# Reading a nanobody interface with a Serratia FaeA-like protein

The starting design was a 120-residue nanobody that sat across a helical face and a neighbouring loop of its target, a FaeA-like family protein from Serratia. All structures and binding effects here were computed, not measured.

Target sequence: MSREMSEHEDKTSARQLQHEDFELVAETIIKLCAAKELRRADVPATWASTRDIAEDCDFSIYKTRYLLLKMAKKGWVKVTPQPINNALRWYICPDIKTES

Starting nanobody: EVQLVESGGGVVQPGGSLRLSCAASGFTEPPIFMYWYRQAAGIERELIASITKGGSIAYVDSVKGRFTISRDNSENTMYLQMNSLRAEDTGLYYCAAISFSLSSGVSKYWGQGTLVTVSS

Modelled complex:
Amino acid sequence: MSREMSEHEDKTSARQLQHEDFELVAETIIKLCAAKELRRADVPATWASTRDIAEDCDFSIYKTRYLLLKMAKKGWVKVTPQPINNALRWYICPDIKTES
Amino acid sequence: EVQLVESGGGVVQPGGSLRLSCAASGFTEPPIFMYWYRQAAGIERELIASITKGGSIAYVDSVKGRFTISRDNSENTMYLQMNSLRAEDTGLYYCAAISFSLSSGVSKYWGQGTLVTVSS
Repeated sequence: MSREMSEHEDKTSARQLQHEDFELVAETIIKLCAAKELRRADVPATWASTRDIAEDCDFSIYKTRYLLLKMAKKGWVKVTPQPINNALRWYICPDIKTES
Repeated sequence: EVQLVESGGGVVQPGGSLRLSCAASGFTEPPIFMYWYRQAAGIERELIASITKGGSIAYVDSVKGRFTISRDNSENTMYLQMNSLRAEDTGLYYCAAISFSLSSGVSKYWGQGTLVTVSS
């Protein structure tokens, strides 16, 4: 194996893993928000907590919070300005409703 | 430049089958969600099936056991196999997708629809 190929593969792998982590968190929030009985766009108290997301992603709470804060800074996810029921709450608002 | 193009709609008798396709183009990565919606005359568009990039699938009760969603991420194409069709399945069938990228985050897209008519 060439040294050059190994280095490019390592950088691509790290970039790809970072992409996959953010992608999985986004997918998870969207999935949780689509559960009509549990998550409503107009009721922030029903939005997913960091723990809800971490458990579904199978990530640590710390990793999940790091990813979510980065996404919020970019405007990709909404977060409550204050904890509700002792947790910050997270929501993604694509205009896709699961209710018919 | 992003496009979702549905095909495979047509006229079929009750009890018959159709296979719908949704060709997705212009995406840099496979969409994280793809959906089938349908809209009958005078009714709001309803979600009927969804599939994630990882293959997780959900259906509404009215189509369970009759419809099968699938996708081919390498060709960015989604399919809906519709069996045991009923008059109530008549409508315009739409493809929708949610994409994710590190540059744009989450984006939503719709196709223009393909018409399914179950004759009676």

Numbering runs sequentially along each chain, with no antibody scheme. In the binder's CDR1, Glu29 lay against target His19, while Ile32 and Phe33 covered the helix from Glu23 to Lys31. Lys53 of CDR2 formed a salt bridge with target Glu23. From CDR3, Phe100 and Leu102 gathered around target His19 and Phe22, and Ile98 and Val106 reached a patch made of target Ile30, Ile92, Pro94 and Ile96.

Each step put one mutation into the parent, meaning the best binder design so far.

## CDR3 and the surface around target Pro94 and Trp76

Step 1 was Ile98Leu, which the model estimated to diminish binding greatly. Ile98 had rested against target Ile30, Pro94 and Ile96, whereas the variant could not be placed reliably. Leucine is just as large and similarly hydrophobic but branches one carbon farther out, so side-chain shape probably mattered here.

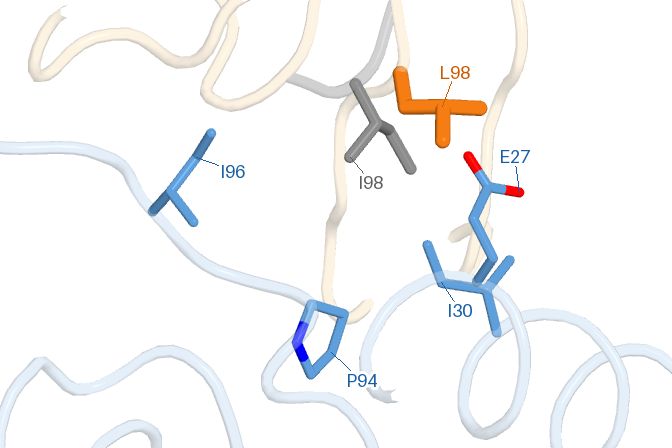
Ile98Leu beside target Glu27, Ile30, Pro94 and Ile96, with the old side chain in gray, the new one in orange and target residues in blue. Each close-up shows one of several predicted models, with close polar atoms joined by dashes; a bond that most other predictions lack is treated as absent in the text.

In step 2, Ser104Leu seemed to help predicted binding, and this variant became the parent. Serine and leucine each only grazed target Trp76, so the contacts did not explain the gain.

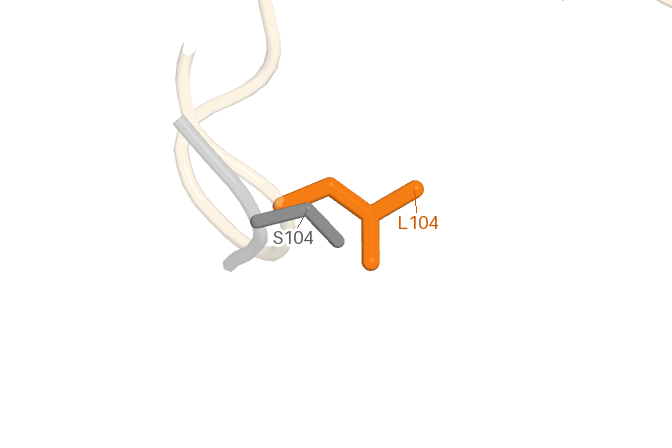
Ser104Leu, with no target residue near enough to be drawn.

With Gly105Trp in step 3, the modelled complex was likely far looser than the parent's. Gly105 had brushed target Trp76, and the variant had no dependable docked position. This spot may lack room for a side chain, or need a backbone conformation that only glycine adopts easily.

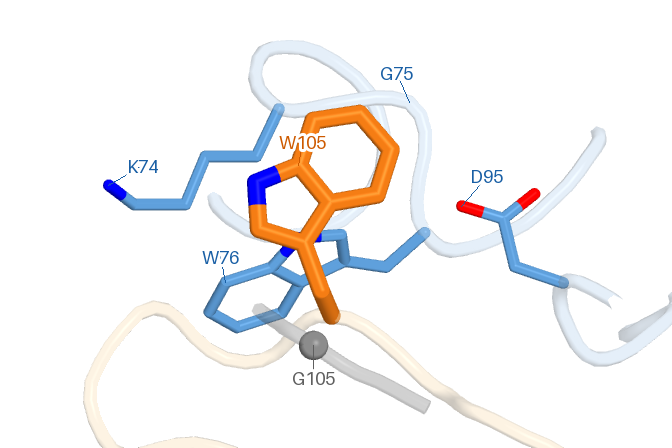
Gly105Trp laid onto the parent's pose, with target Lys74, Gly75, Trp76 and Asp95.

## Around target His19 and Trp76

Step 4 introduced Glu29Tyr, by the model's reckoning a stronger binder, and it was carried forward alongside Leu104. In the parent, Glu29 no longer held a steady target contact. Tyrosine settled against target His19, and binder Ile32 regained its contact with target Glu27. An aromatic ring plausibly offered the histidine a broader packing surface than a flexible carboxylate chain did.

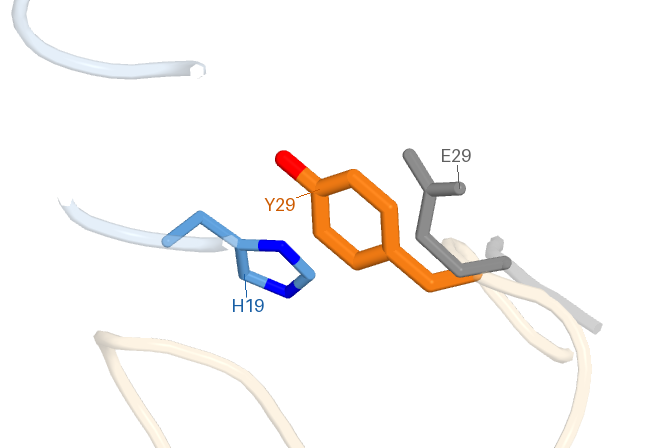
Glu29Tyr next to target His19.

The prediction for step 5, Leu102Thr, was strongly affinity-reducing. Leu102 had lain against target Arg15, His19 and Phe22, and no convincing complex emerged with threonine. The shorter, more polar side chain presumably could not cover that largely aromatic surface.

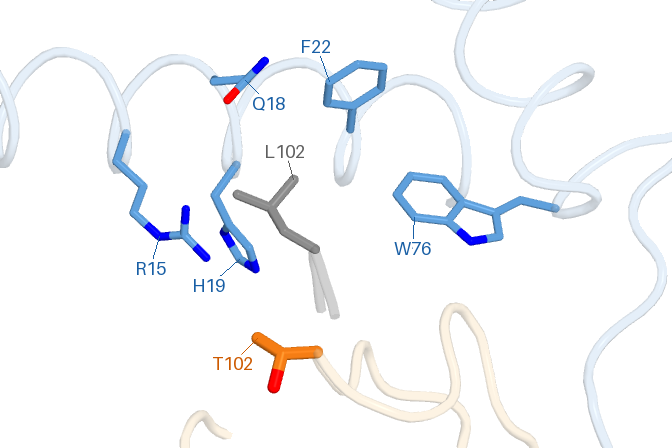
Leu102Thr overlaid on the parent's pose, among target Arg15, Gln18, His19, Phe22 and Trp76.

In step 6, the model estimated that Gly105Ala sharply diminished binding. Where glycine had skimmed target Trp76, adding just a methyl group left the binder's placement uncertain. The earlier tryptophan result was therefore unlikely to reflect great bulk alone.

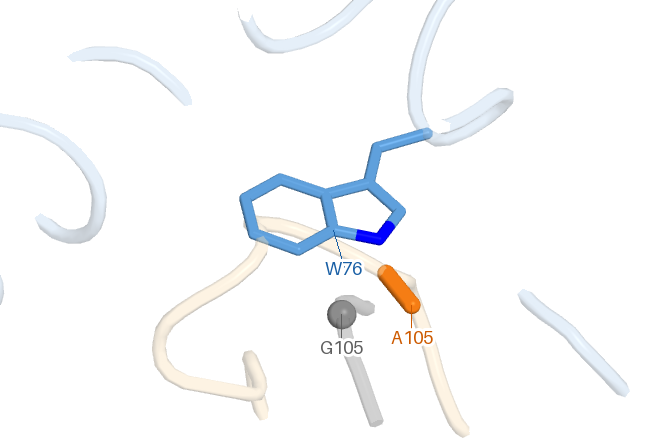
Gly105Ala superimposed on the parent's pose, beside target Trp76.

Gly105Glu, in step 7, seemed to hurt predicted binding badly. The parent's arrangement near target Trp76 again gave way to an unreliable one. Aromatic, small and charged replacements had all fared alike, suggesting a need for glycine itself, however little it touched the target.

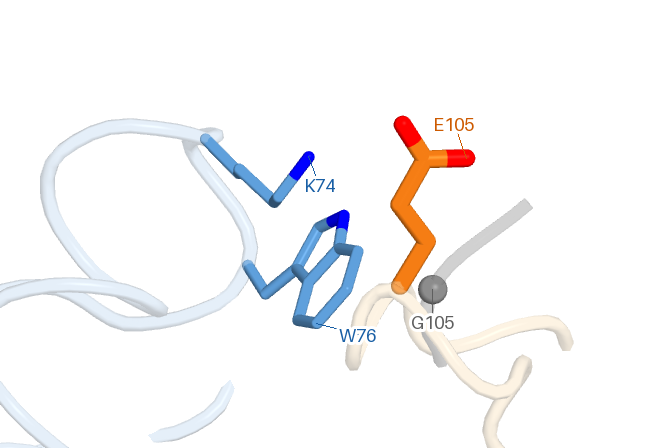
Gly105Glu laid onto the parent's pose, with target Lys74 and Trp76.

## CDR2 at target Glu23, and CDR3 at target Ile92

Step 8 was Lys53Asn, and its computed complex was likely looser than the parent's. The salt bridge to target Glu23 disappeared, asparagine found no lasting partner, and binder Trp110 lost contact with target Glu99. A short, neutral amide probably lacked both the reach and the charge to stand in for lysine.

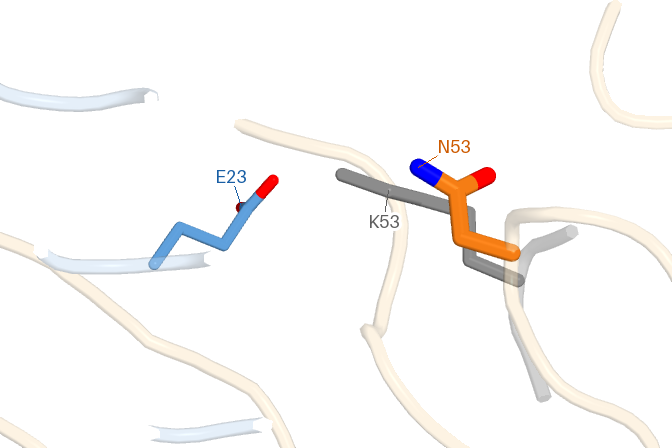
Lys53Asn and target Glu23.

By the model's reckoning, the Val106Ser variant of step 9 was a much weaker binder. Val106 had nestled against target Ile92 and Pro94 while its backbone hydrogen-bonded to that of target Asp95. The serine variant could not be docked with confidence. Serine has the same backbone groups, so the likely loss was the nonpolar packing, or valine's preference for an extended chain.

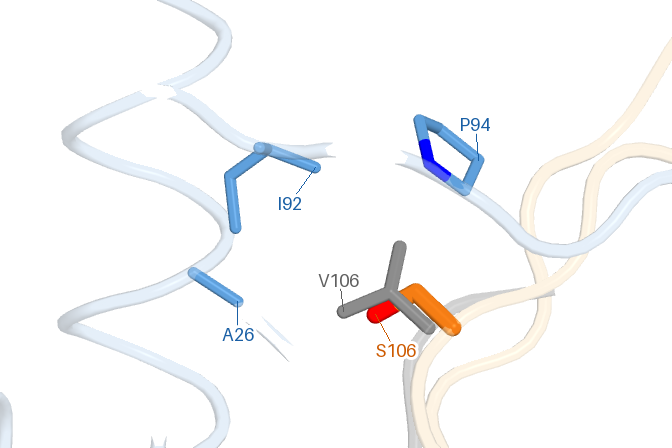
Val106Ser overlaid on the parent's pose, with target Ala26, Ile92 and Pro94.

Step 10, Lys53Tyr, was predicted to be severely affinity-reducing. It removed the charge that had paired with target Glu23, and no trustworthy pose remained. Tyrosine is neutral like asparagine, and its rigid ring may also have been harder to accommodate.

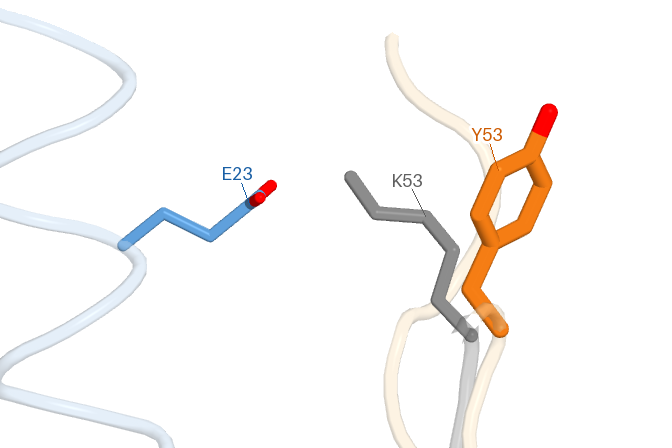
Lys53Tyr superimposed on the parent's pose, near target Glu23.

## Along the target helix

In step 11, the model estimated that Phe33Ala boosted binding, and it joined Tyr29 and Leu104 in the parent. Phe33 had touched target Glu27, Ile30 and Lys31, of which alanine kept only Ile30. However, binder Ile32 gained contacts with target Ala26 and Ile30, and binder Thr52 with target Glu27. The ring may have been holding its neighbours off the helix, which shows why a well-connected residue can still be worth trimming.

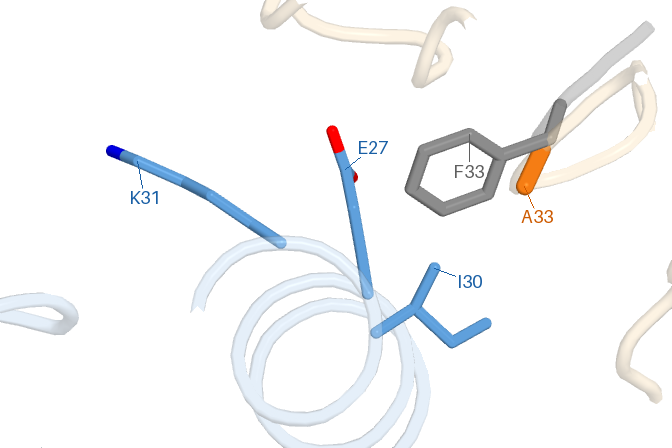
Phe33Ala facing target Glu27, Ile30 and Lys31.

With Leu102Asn in step 12, the predicted complex was likely much looser. Leucine in this parent contacted target His19 and Phe22, while asparagine retained only His19. Asparagine resembles leucine in outline but is polar, so together with the threonine result this pointed to a need for hydrophobic cover over Phe22.

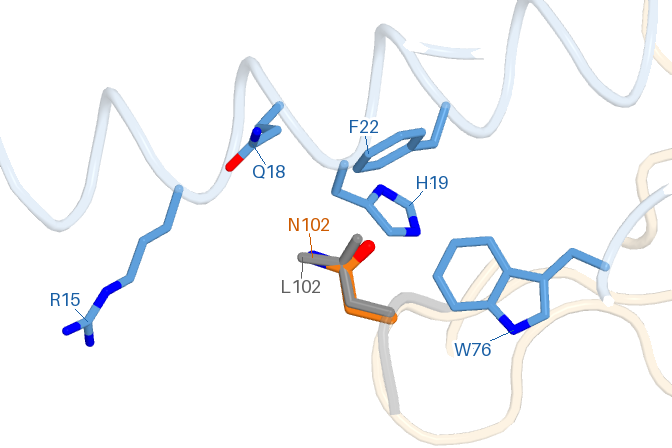
Leu102Asn among target Arg15, Gln18, His19, Phe22 and Trp76.

## Beside the target loop from Pro94 to Lys97

Step 13 made Lys108Trp, a weaker binder by the model's reckoning. Lys108 had leaned on target Pro94 and Ile96 and made backbone-to-backbone hydrogen bonds with target Asp95 and Lys97. Tryptophan lost those bonds and only grazed Pro94 and Lys97. Its bulky ring perhaps pushed the two backbones apart.

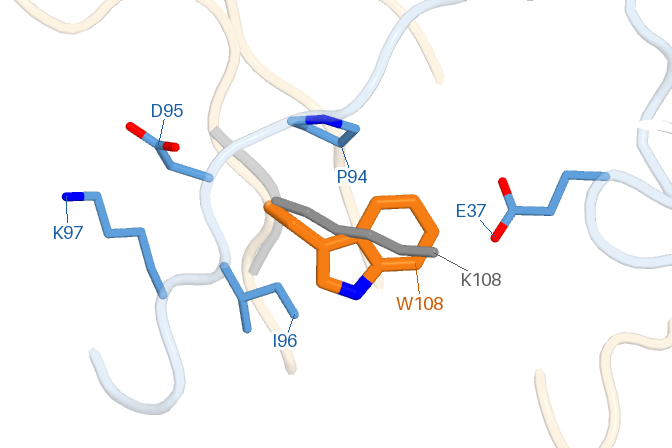
Lys108Trp with target Glu37, Pro94, Asp95, Ile96 and Lys97.

The prediction for Lys108Glu, step 14, was essentially affinity-neutral, so the parent kept lysine. Glutamate preserved the backbone bonds to target Asp95 and Lys97 and the contact with Ile96, though not Pro94, and binder Leu102 picked up target Arg15. Tolerance of a charge reversal suggested that backbone pairing mattered more here than charge.

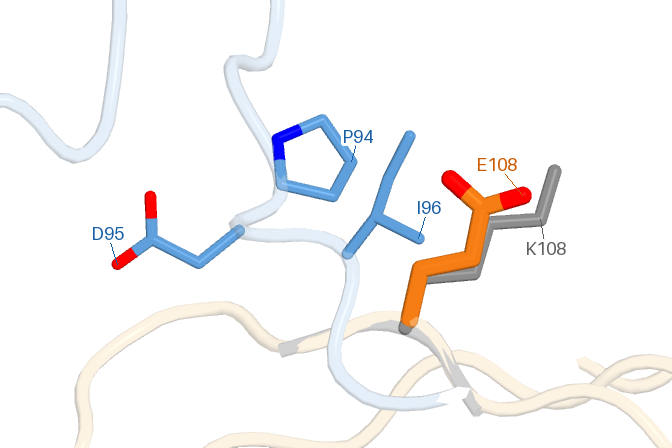
Lys108Glu beside target Pro94, Asp95 and Ile96.

## Other positions in CDR1 and CDR3

In step 15, the model estimated that Pro30Ile left binding about the same, and it was not retained. Neither residue engaged the target consistently, and CDR1 apparently did not depend on proline's rigidity.

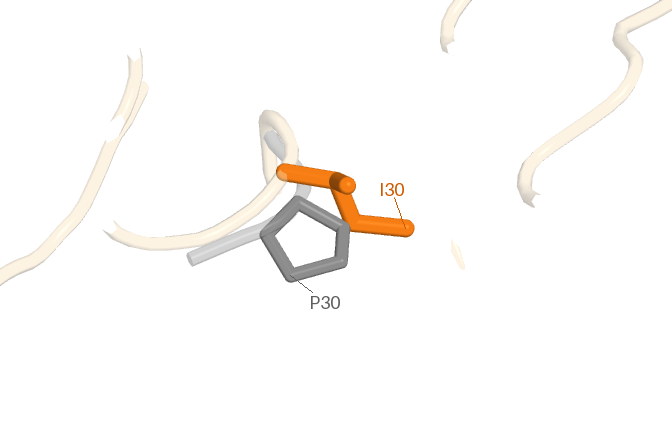
Pro30Ile, with no target residue close enough to show.

Leu104Glu, in step 16, seemed not to matter for predicted binding, and leucine stayed. Neither side chain had a stable target contact. Because a charged residue served about as well, the earlier gain over serine was hard to attribute to hydrophobic packing.

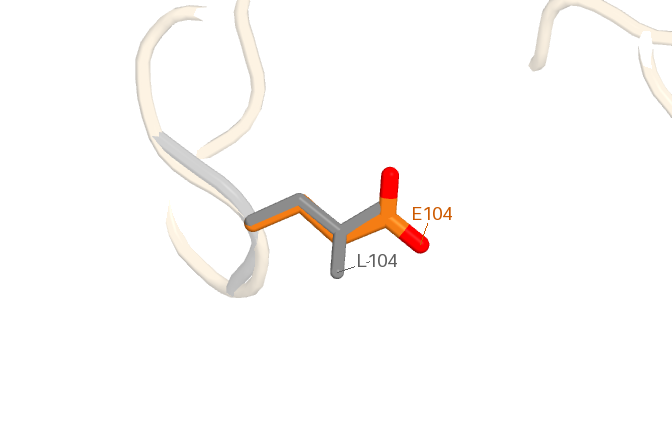
Leu104Glu, with no target residue within drawing range.

With Ser107Asn in step 17, the modelled complex was likely no different in strength, so the parent stood. Both residues lay against target Lys97, and binder Ile98 gained a contact with target Pro94. Either small polar side chain appeared adequate here.

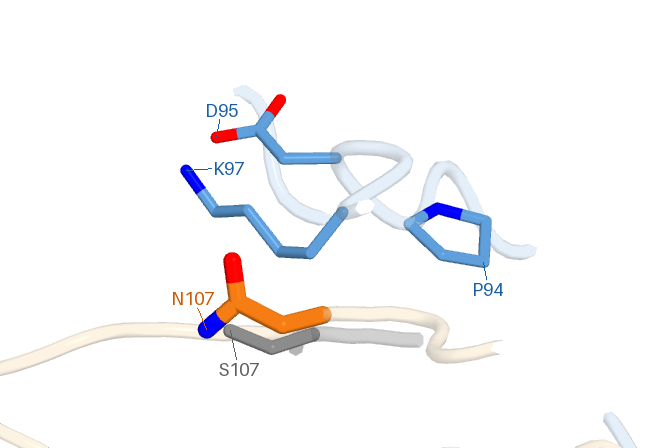
Ser107Asn near target Pro94, Asp95 and Lys97.

Step 18 was Tyr29His, by the model's reckoning about as good a binder as the parent, which kept tyrosine. Histidine also rested on target His19, and binder Leu102 gained target Arg15. This fitted the idea that a flat ring was the useful feature at position 29.

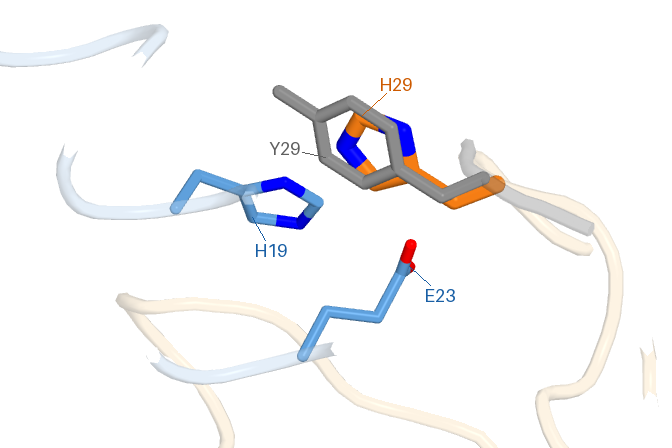
Tyr29His with target His19 and Glu23.

## The whole interface

The best design carried Glu29Tyr/Phe33Ala/Ser104Leu and was predicted to bind far better than the start, with a confidently modelled interface.

Final nanobody: EVQLVESGGGVVQPGGSLRLSCAASGFTYPPIAMYWYRQAAGIERELIASITKGGSIAYVDSVKGRFTISRDNSENTMYLQMNSLRAEDTGLYYCAAISFSLSLGVSKYWGQGTLVTVSS

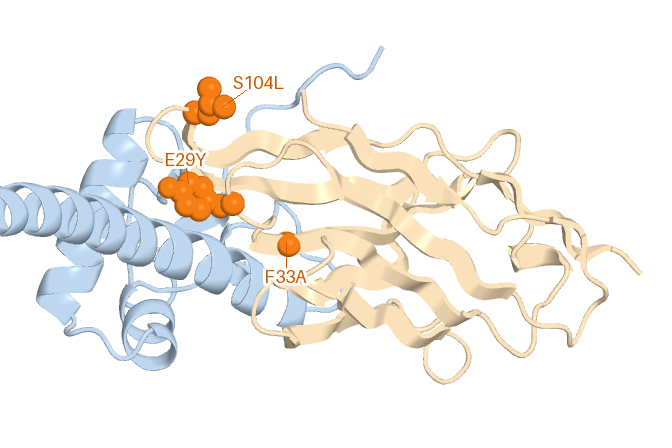
The final complex, with the target in pale blue, the binder in pale orange and the side chains changed by Glu29Tyr/Phe33Ala/Ser104Leu as orange spheres.

Along the target helix, the predictions favored a ring at binder position 29 against target His19, leucine at 102 over target His19 and Phe22, and lysine at 53 for target Glu23. A small residue at 33 was preferred, apparently letting binder Ile32 and Thr52 settle in. Binder Phe100 also packed broadly there, but was never varied.

Elsewhere in CDR3, they favored the beta-branched hydrophobic residues Ile98 and Val106, glycine at 105, and backbone pairing of positions 106 and 108 with the target loop at Asp95 and Lys97. Either lysine or glutamate suited 108, and leucine or glutamate suited 104, while 30 and 107 accepted the replacements tried.

By these predictions, the things to avoid in the binder were polar residues at 102 or 106, a side chain at 105, leucine at 98, loss of the positive charge at 53, and bulky rings at 33 or 108.